# Fitting a minibinder to plant ENY2

A lone tryptophan lies amid the helical binding site of ENY2, a transcription and mRNA export factor from flowering plants. Around it runs a largely hydrophobic surface edged with charged side chains. The binder is an 87-residue helical miniprotein that lays its long first helix across this surface.

Target sequence: MKPKASVNRPPTPDVVENVPEREPTLQELINIKLIETGEKERLMELLRERLVDCGWKDEMETLCRAVVKKKGRNNVTVDELVHVITPKGRVSIPDSVKAELLQRIRTFLVSAAL

Starting binder sequence: EKKEKKEEKEKAEKEMKKLEKILLEVFLLEAIALALAKFFKRRDPRMYKRFFAVAKRQMKRAMKAFGKINIEKLRAKAKKKKKKKKK

Folding the sequences together gives this model.
């Protein structure tokens, strides 16, 4: 009905040029700020380090192997793996890791997203 | 006067906490997707890239909750508190 956002791939110069047809959403602004400040990379690296240190990564690999073995290598799909593994992965993340990440997110939102 | 300001700050804090939880969920989902992608990197390189795409889709769905959070109104209200005297 509203065929819109019609992005027909206008030619973009090499220099930073944008076609500001609409204002970014809050979601887009936050994502841009996360990337521009380098905070997304820092937060993901922190999270990765904590998850390795607490053994979560090894547990996820064990879960992945178990699912692949049960289903068979040729029968496993990405969507099925994500559906099965994601809830288990979320439960396995220690509360201390979640709390640390949450504090960093709060700091970012107070200082950068404003 | 002080009571109204306190209530307004409490509402802003509630909306900020919702935003924090949404972002936390997005980061956790991405970490899970990256772990799955890394597991499959040597087993099936084509699936490796698909896990990033699935994670992006899941994060996008989680971020749609931003539209249910009145953050824009809340931030505009907080910023315009100083300037509201004029307009």
């Amino acid at each position: 009905m509203k065929p819109k956002a019609s992005v027909n791939r206008p030619p973009t110069p090499d220099v930073v040029e944008n076609v500001p047809e609409r204002e970014p959403t809050l979601q887009e602004l936050i994502n841009i700020k996360l990337i521009e400040t380098g905070e997304k990379e820092r937060l993901m690296e922190l999270l990765r380090e904590r998850l390795v240190d607490c053994g979560w990564k090894d547990e996820m690999e064990t879960l992945c192997r178990a699912v692949v073995k049960k289903k068979g290598r040729n029968n496993v799909t990405v969507d099925e793996l994500v559906h099965v593994i994601t809830p288990k992965g979320r439960v396995s993340i220690p509360d201390s890791v979640k709390a640390e990440l949450l504090q960093r997110i709060r700091t970012f939102l107070v200082s950068a997203a404003l | 006067e002080k009571k109204e300001k306190k209530e307004e700050k409490e509402k802003a804090e509630k909306e900020m906490k919702k935003l924090e939880k949404i972002l936390l969920e997005v980061f956790l989902l991405e970490a899970i997707a990256l772990a799955l992608a890394k597991f499959f990197k040597r087993r099936d390189p084509r699936m490796y890239k698909r896990f990033f795409a699935v994670a992006k889709r899941q994060m996008k769905r989680a971020m749609k909750a931003f539209g249910k959070i009145n953050i824009e109104k809340l931030r505009a209200k907080a910023k315009k508190k100083k300037k509201k005297k004029k307009k």

Every structure and every gain or loss of binding here is a computed prediction, unconfirmed by measurement. Each variant is made from the best design so far, the incumbent, and succeeds it only by outperforming it. Replacements are always in the binder.

## The surface around target W56

Problem: Is A31Y, in the first helix, predicted to reduce the binder's affinity for the target?

Solution: No, it is predicted to raise it. The alanine reaches only target L47, whereas the tyrosine lies against M44, L47, R48, L51 and W56. Covering this mostly nonpolar patch plausibly explains the gain in this design, even though binder L24 and K38 lose some contact. The variant becomes the incumbent.

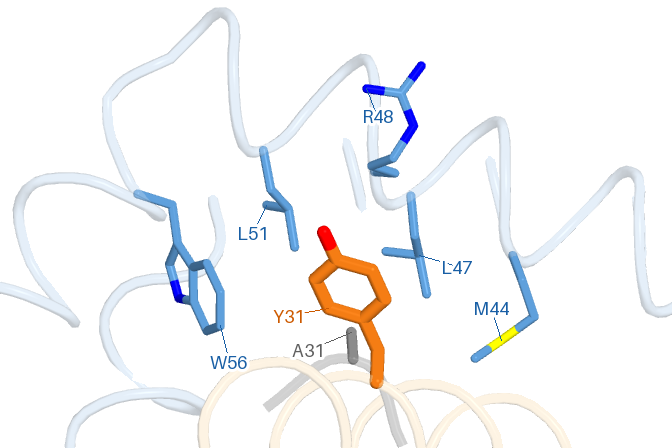
A31Y is shown with target M44, L47, R48, L51 and W56, with the old side chain gray, the new one orange and target residues blue. Here and below, any dashes link polar atoms that lie close in one sampled model; the description keeps to bonds found in a majority of the models.

Problem: Are A35F in the first helix and R50K and V54K in the second tolerated without loss of predicted affinity?

Solution: No, predicted affinity is lost. Binder F35 extends beyond target W56 to M60 and E61, and K50 touches target V78 as the arginine did. Binder K54 trades target V78 for a salt bridge with D79, while binder I69 leaves target L26. A ring may crowd position 35, but no replacement is tested alone here. The incumbent stays.

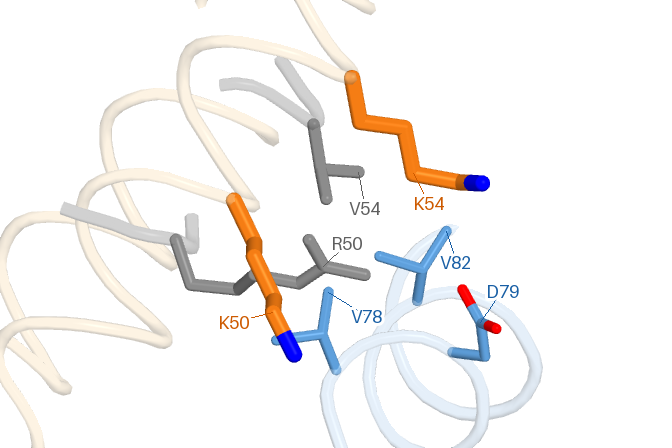
V54K and R50K are shown with target V78, D79 and V82.

Problem: Do F39S, R50K and R75N, spread over three helices, reduce modelled binding?

Solution: Yes, they reduce it greatly, and the model cannot place the binder reliably. In the incumbent, F39 rests against target E61, C64 and R65, while R50 touches target V78 and R75 only grazes target L29 and L114. Serine cannot cover what the ring covers, making F39S the likeliest cause. The variant is dropped.

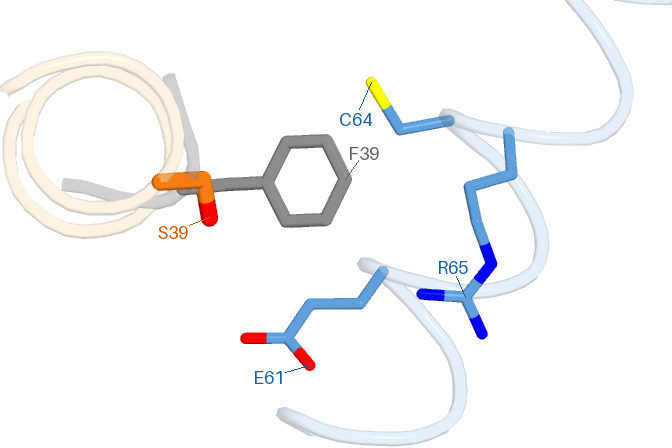
F39S is shown with target E61, C64 and R65.

Problem: Assuming the L29G, I32L and K56Q variant were built, would it be expected to beat the incumbent at binding?

Solution: Probably not; it would fall far short, and no dependable complex emerges. In the incumbent, I32 nestles among target W56, T86, G89 and R90, while L29 brushes target T86 and K56 has no lasting partner. Leucine branches differently from isoleucine and may fit poorly, and glycine may loosen the first helix. The incumbent stays.

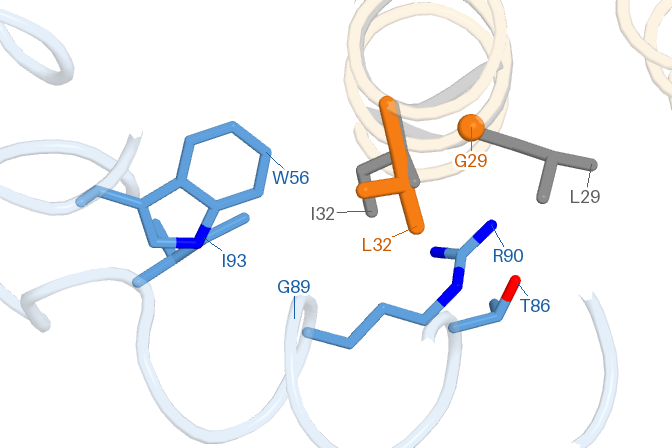
I32L and L29G are shown with target W56, T86, G89, R90 and I93.

Problem: Does I32F alone reduce the binder's predicted affinity?

Solution: Yes, it reduces it. The ring keeps target W56 and T86 but turns from G89 and R90 toward M60 and I85. Binder A35, L36 and F51 also lose their contacts with target W56, I85 and L81, respectively. Phenylalanine seems to be the wrong shape for this spot and to unseat its neighbours. I32 is retained.

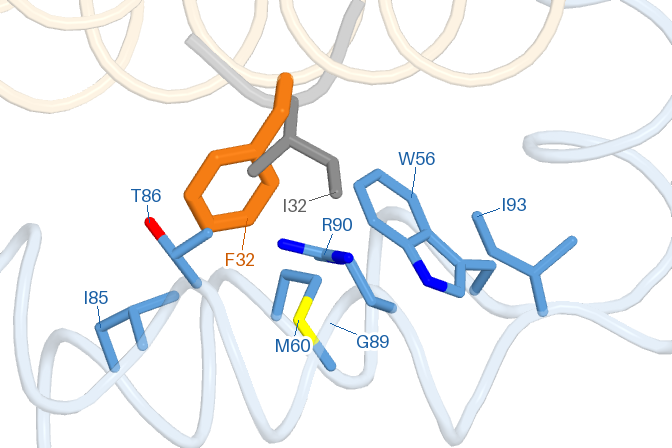
I32F is shown with target W56, M60, I85, T86, G89, R90 and I93.

## The nonpolar stretch and its flanks

Problem: Are L36I and F39Y in the first helix and F66I in the second tolerated without loss of computed affinity?

Solution: Yes, and computed affinity even improves. Binder I36 adds target M60 and C64 to the leucine's contact with I85. Binder Y39 keeps target C64 and R65, though not E61, and binder I66 extends from target Q27 to L26 and I30. Binder M47 also gains contact, while F51 and V54 lose some. A closer hydrophobic fit is a reasonable inference, but the credit belongs to the set. All three are carried into the new incumbent.

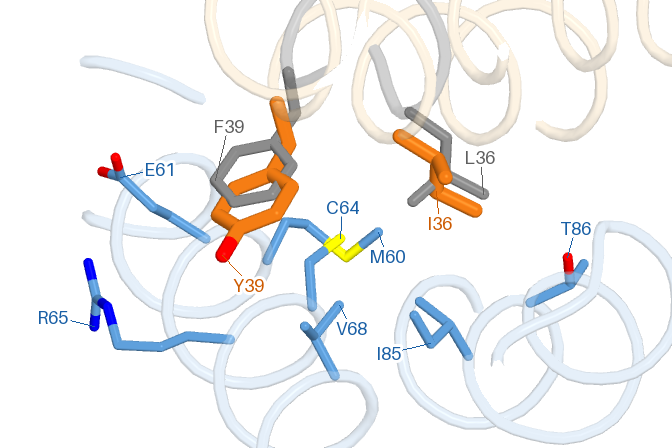
F39Y and L36I are shown with target M60, E61, C64, R65, V68, I85 and T86.

Problem: Are L28E, I32F and L34E, all in the first helix, predicted to reduce binding?

Solution: Yes, they reduce it in the model. Binder E28 keeps target I93 and trades K98 for a salt bridge with R90, and position 34 skims target M44 before and after. Binder F32 loses target G89, R90 and I93, and A35 and I36 again lose contacts. The resemblance to I32F alone suggests the same cause. The incumbent stays.

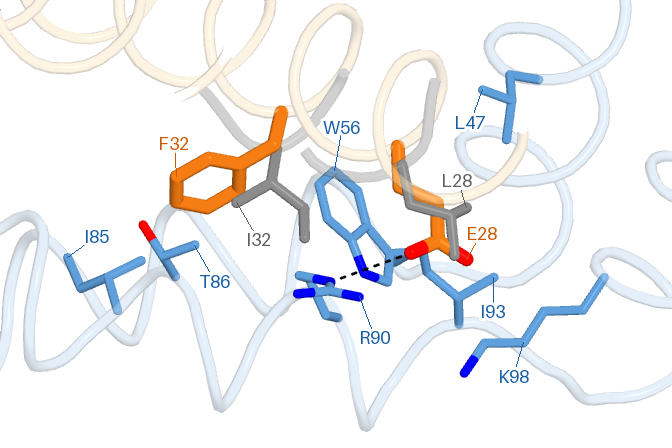
I32F and L28E are shown with target L47, W56, I85, T86, R90, I93 and K98.

Problem: If a variant with L28E, F51Y and I66T were built, would it be predicted to bind better than the incumbent?

Solution: Probably not; they would be about even. Binder E28 still touches target I93 and now forms salt bridges with R90 and K98, so an acid seems acceptable at this basic edge. In the second helix, Y51 adds target L81 to V78 and V82, but the smaller, polar T66 loses target I30 and hardly reaches L26 and Q27. Gains and losses may cancel, and nothing is carried forward.

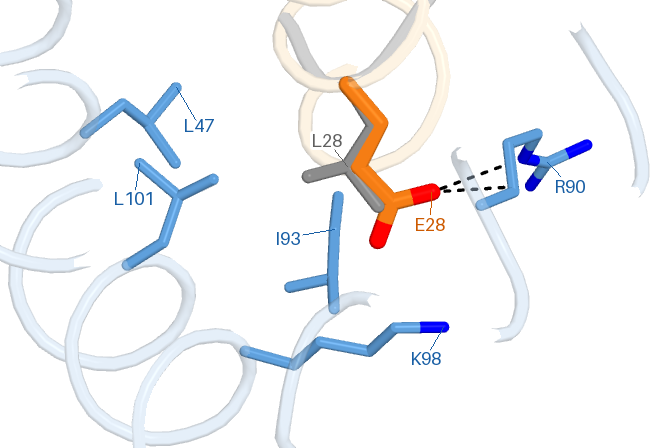
L28E is shown with target L47, R90, I93, K98 and L101.

Problem: Is L74F, in the third helix, expected to reduce the binder's affinity?

Solution: Yes, the predicted affinity falls. The leucine sits against target L26, but the phenylalanine meets the target's terminal L114 instead. Binder R75 also loses its hydrogen bond to the L114 backbone. The larger ring apparently disturbs the fit at the target's chain end, so L74 is retained.

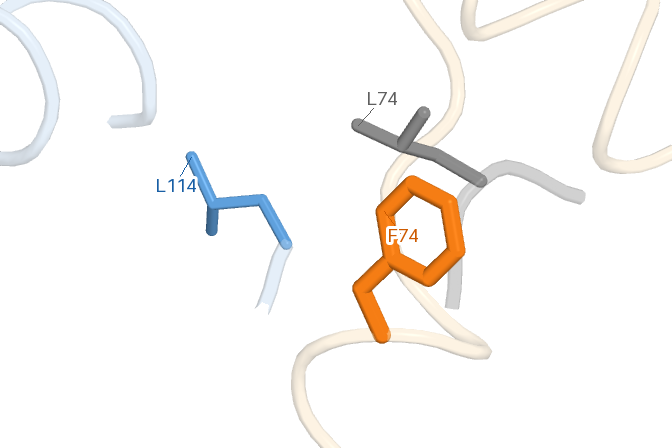
L74F is shown with target L114, with the old binder laid onto the new pose.

## The aromatic contacts and their neighbours

Problem: Are E30F, Y39F and F40W, all in the first helix, tolerated without loss of predicted affinity?

Solution: Yes, with predicted affinity about unchanged. Binder F30 keeps target M44 but gives up the glutamate's salt bridge with K40. Binder F39 touches target E61 as well as C64 and R65, and W40 meets target V68 and L81 just as the phenylalanine does. Positions 39 and 40 appear to accept more than one kind of ring. The incumbent stays.

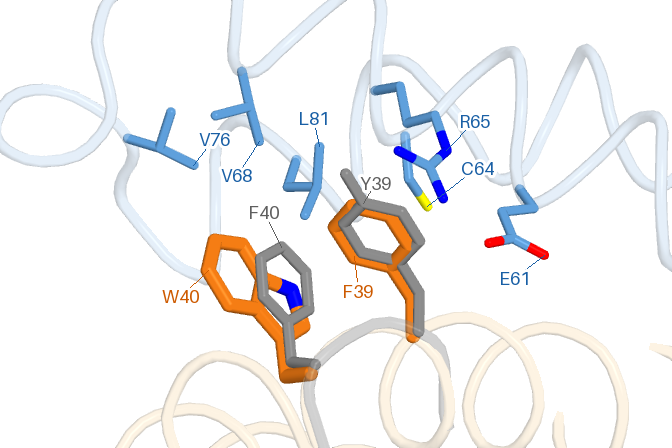
Y39F and F40W are shown with target E61, C64, R65, V68, V76 and L81.

Problem: Do F27W in the first helix and V54Y and K64N in the second reduce computed binding?

Solution: Yes, they reduce it. Binder W27 keeps target L34, L43 and I105 but exchanges M44 for K40. Binder Y54 adds target V82 to V78, and position 64 remains only just in reach of target Q27. Binder R75 loses its hydrogen bond to target L114. The bulkier rings may shift the binder, but the contacts give no clear explanation. The variant is dropped.

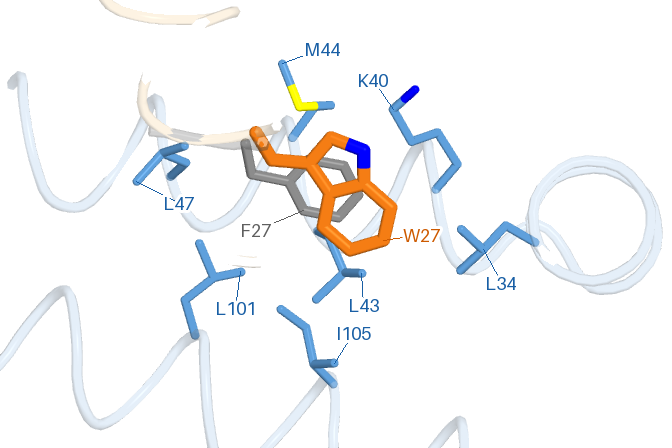
F27W is shown with target L34, K40, L43, M44, L47, L101 and I105.

Problem: Assuming a variant with L24I, Y39G and the loop replacement D44E were built, would it be expected to outbind the incumbent?

Solution: Probably not; it would fall far short. Binder I24 keeps target L102 and moves from L101 to I105, and the previously unengaged position 44 gains a salt bridge with target R73. Binder G39, however, abandons target C64 and R65 and scarcely meets E61. As with F39S, losing the ring is the leading suspect. The incumbent stays.

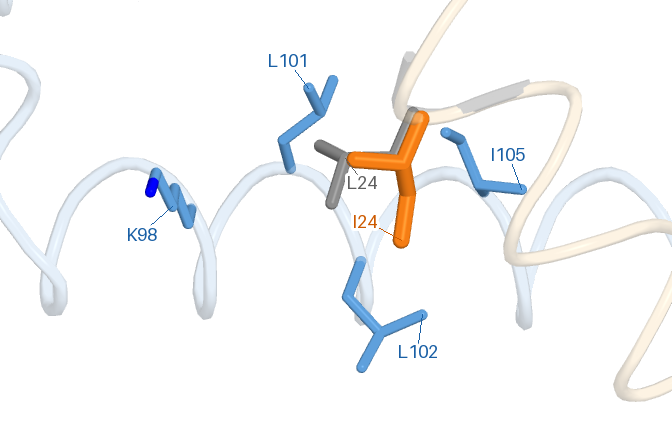
L24I is shown with target K98, L101, L102 and I105.

Problem: Do E20I, Y39G and F40K, all in the first helix, reduce the binder's predicted affinity?

Solution: Yes, they reduce it sharply, leaving no trustworthy binding arrangement. In the incumbent, E20 lies against target I105 and forms a salt bridge with R106, which isoleucine cannot do. Glycine again removes the ring from target C64 and R65, and lysine puts a charge where F40 meets the nonpolar target V68 and L81. Any of these could contribute, and none is kept.

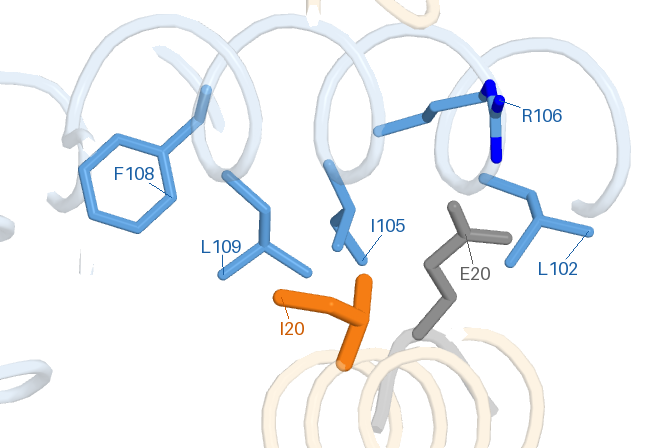
E20I is shown with target L102, I105, R106, F108 and L109, with the variant laid onto the earlier design's pose.

Problem: Are the first-helix replacements L23F, I32L and F40L tolerated without loss of modelled affinity?

Solution: No, modelled affinity drops steeply, and the binder's position becomes uncertain. In the incumbent, L23 fits among target I30, I105 and L109, I32 lies beside target W56, and F40 covers target V68 and L81. Every replacement stays hydrophobic, so shape probably matters. Both variants containing I32L fare very poorly, though neither isolates it. The incumbent stays.

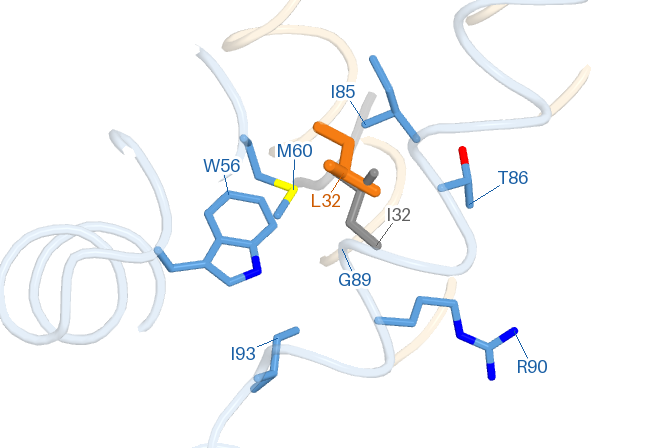
I32L is shown with target W56, M60, I85, T86, G89, R90 and I93.

## Around target V78, M44 and L26

Problem: Is R50K alone, in the second helix, predicted to reduce binding?

Solution: No, predicted binding holds. Both side chains are positive and only graze target V78, and the loss of the salt bridge between binder E13 and target R106 has no evident cost. This suggests that the earlier variants containing R50K suffer from their other replacements. With no gain, R50 is retained.

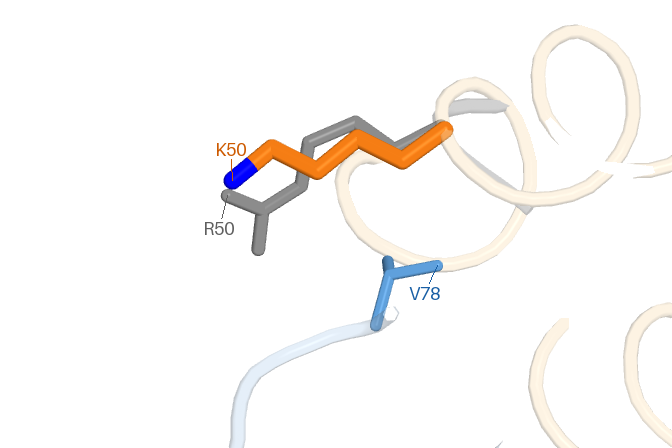
R50K is shown with target V78.

Problem: If a variant with E30M, Y31A and V54K were built, would it be predicted to beat the incumbent at binding?

Solution: Most likely, yes. Binder M30 gives up the salt bridge with target K40 but keeps M44, a suitable partner for a nonpolar side chain. Binder K54 retains target V78, adds V82 and forms a salt bridge with D79. Binder A31 only lightly touches the patch the tyrosine covers, so that ring is dispensable in this combination.

The lysine's nonpolar stem and charged tip suit its surroundings, but V54K also appears in the weaker variant with A35F and cannot take sole credit. All three replacements pass into the new incumbent.

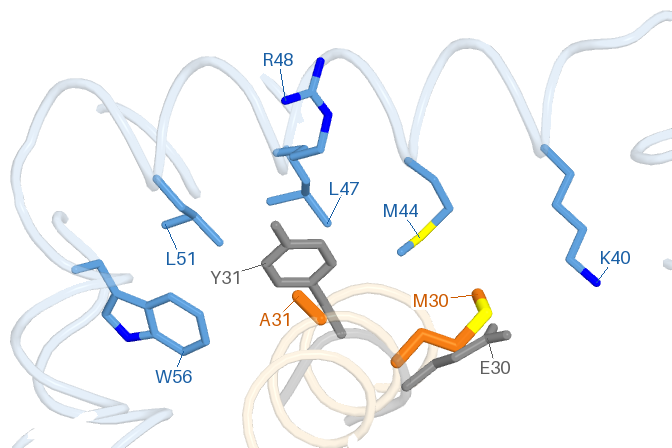
Y31A and E30M are shown with target K40, M44, L47, R48, L51 and W56.

Problem: Do K3L, I69V and K79R reduce the binder's computed affinity?

Solution: No, they leave it about as it is. Binder positions 3 and 79, in the first and fourth helices, make no lasting target contact before or after. In the loop, V69 touches target L26 as the isoleucine does. The interface hardly changes, and the incumbent stays.

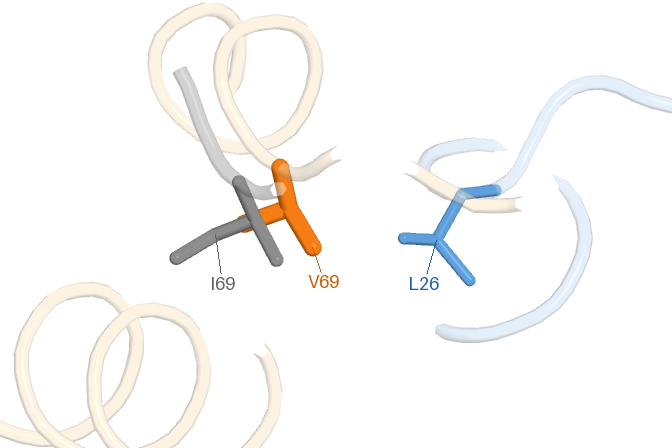
I69V is shown with target L26.

## What this target wants from a binder

The best design overall is the one produced by E30M, Y31A and V54K. It differs from the start by E30M, L36I, F39Y, V54K and F66I, with position 31 back at alanine. It is predicted to bind far better than the start, and its interface is modelled with confidence.

Final binder sequence: EKKEKKEEKEKAEKEMKKLEKILLEVFLLMAIALAIAKYFKRRDPRMYKRFFAKAKRQMKRAMKAIGKINIEKLRAKAKKKKKKKKK

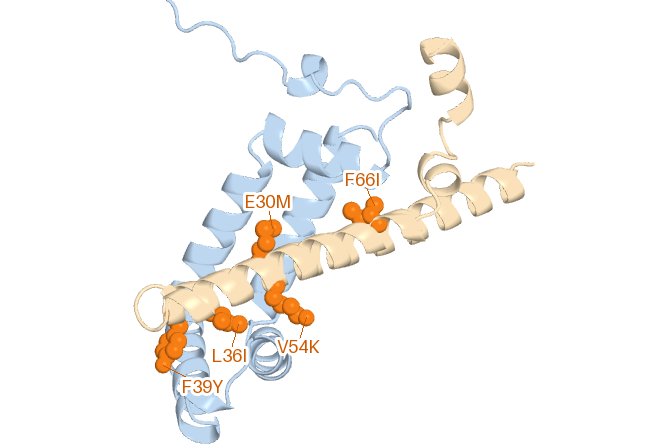
The final complex is shown with the target pale blue, the binder pale orange and the side chains that differ from the start as orange spheres.

The predictions favor a first helix with closely fitted hydrophobic side chains. Binder I32 belongs beside target W56, I36 against target C64 and I85, and aromatic rings at 39 and 40 over target C64, R65, V68 and L81. Binder L23, L24 and F27 continue this face toward target I105, L101 and M44. Methionine at 30 works alongside alanine at 31, although tyrosine at 31 helps the starting design.

At the edges, the predictions favor complementary charge, with binder E20 near target R106, E25 near R90 and K54 near D79. Binder M47 and F51 cover target V78, while I66, I69, I71 and L74 gather around target L26.

The clearest things to avoid are phenylalanine at 32 or 74, each of which weakens predicted binding on its own. Serine or glycine at 39, leucine at 32 and non-aromatic residues at 40 appear only in combinations that fare far worse. Changes to loosely engaged positions such as 3, 50 and 79 offer little predicted gain.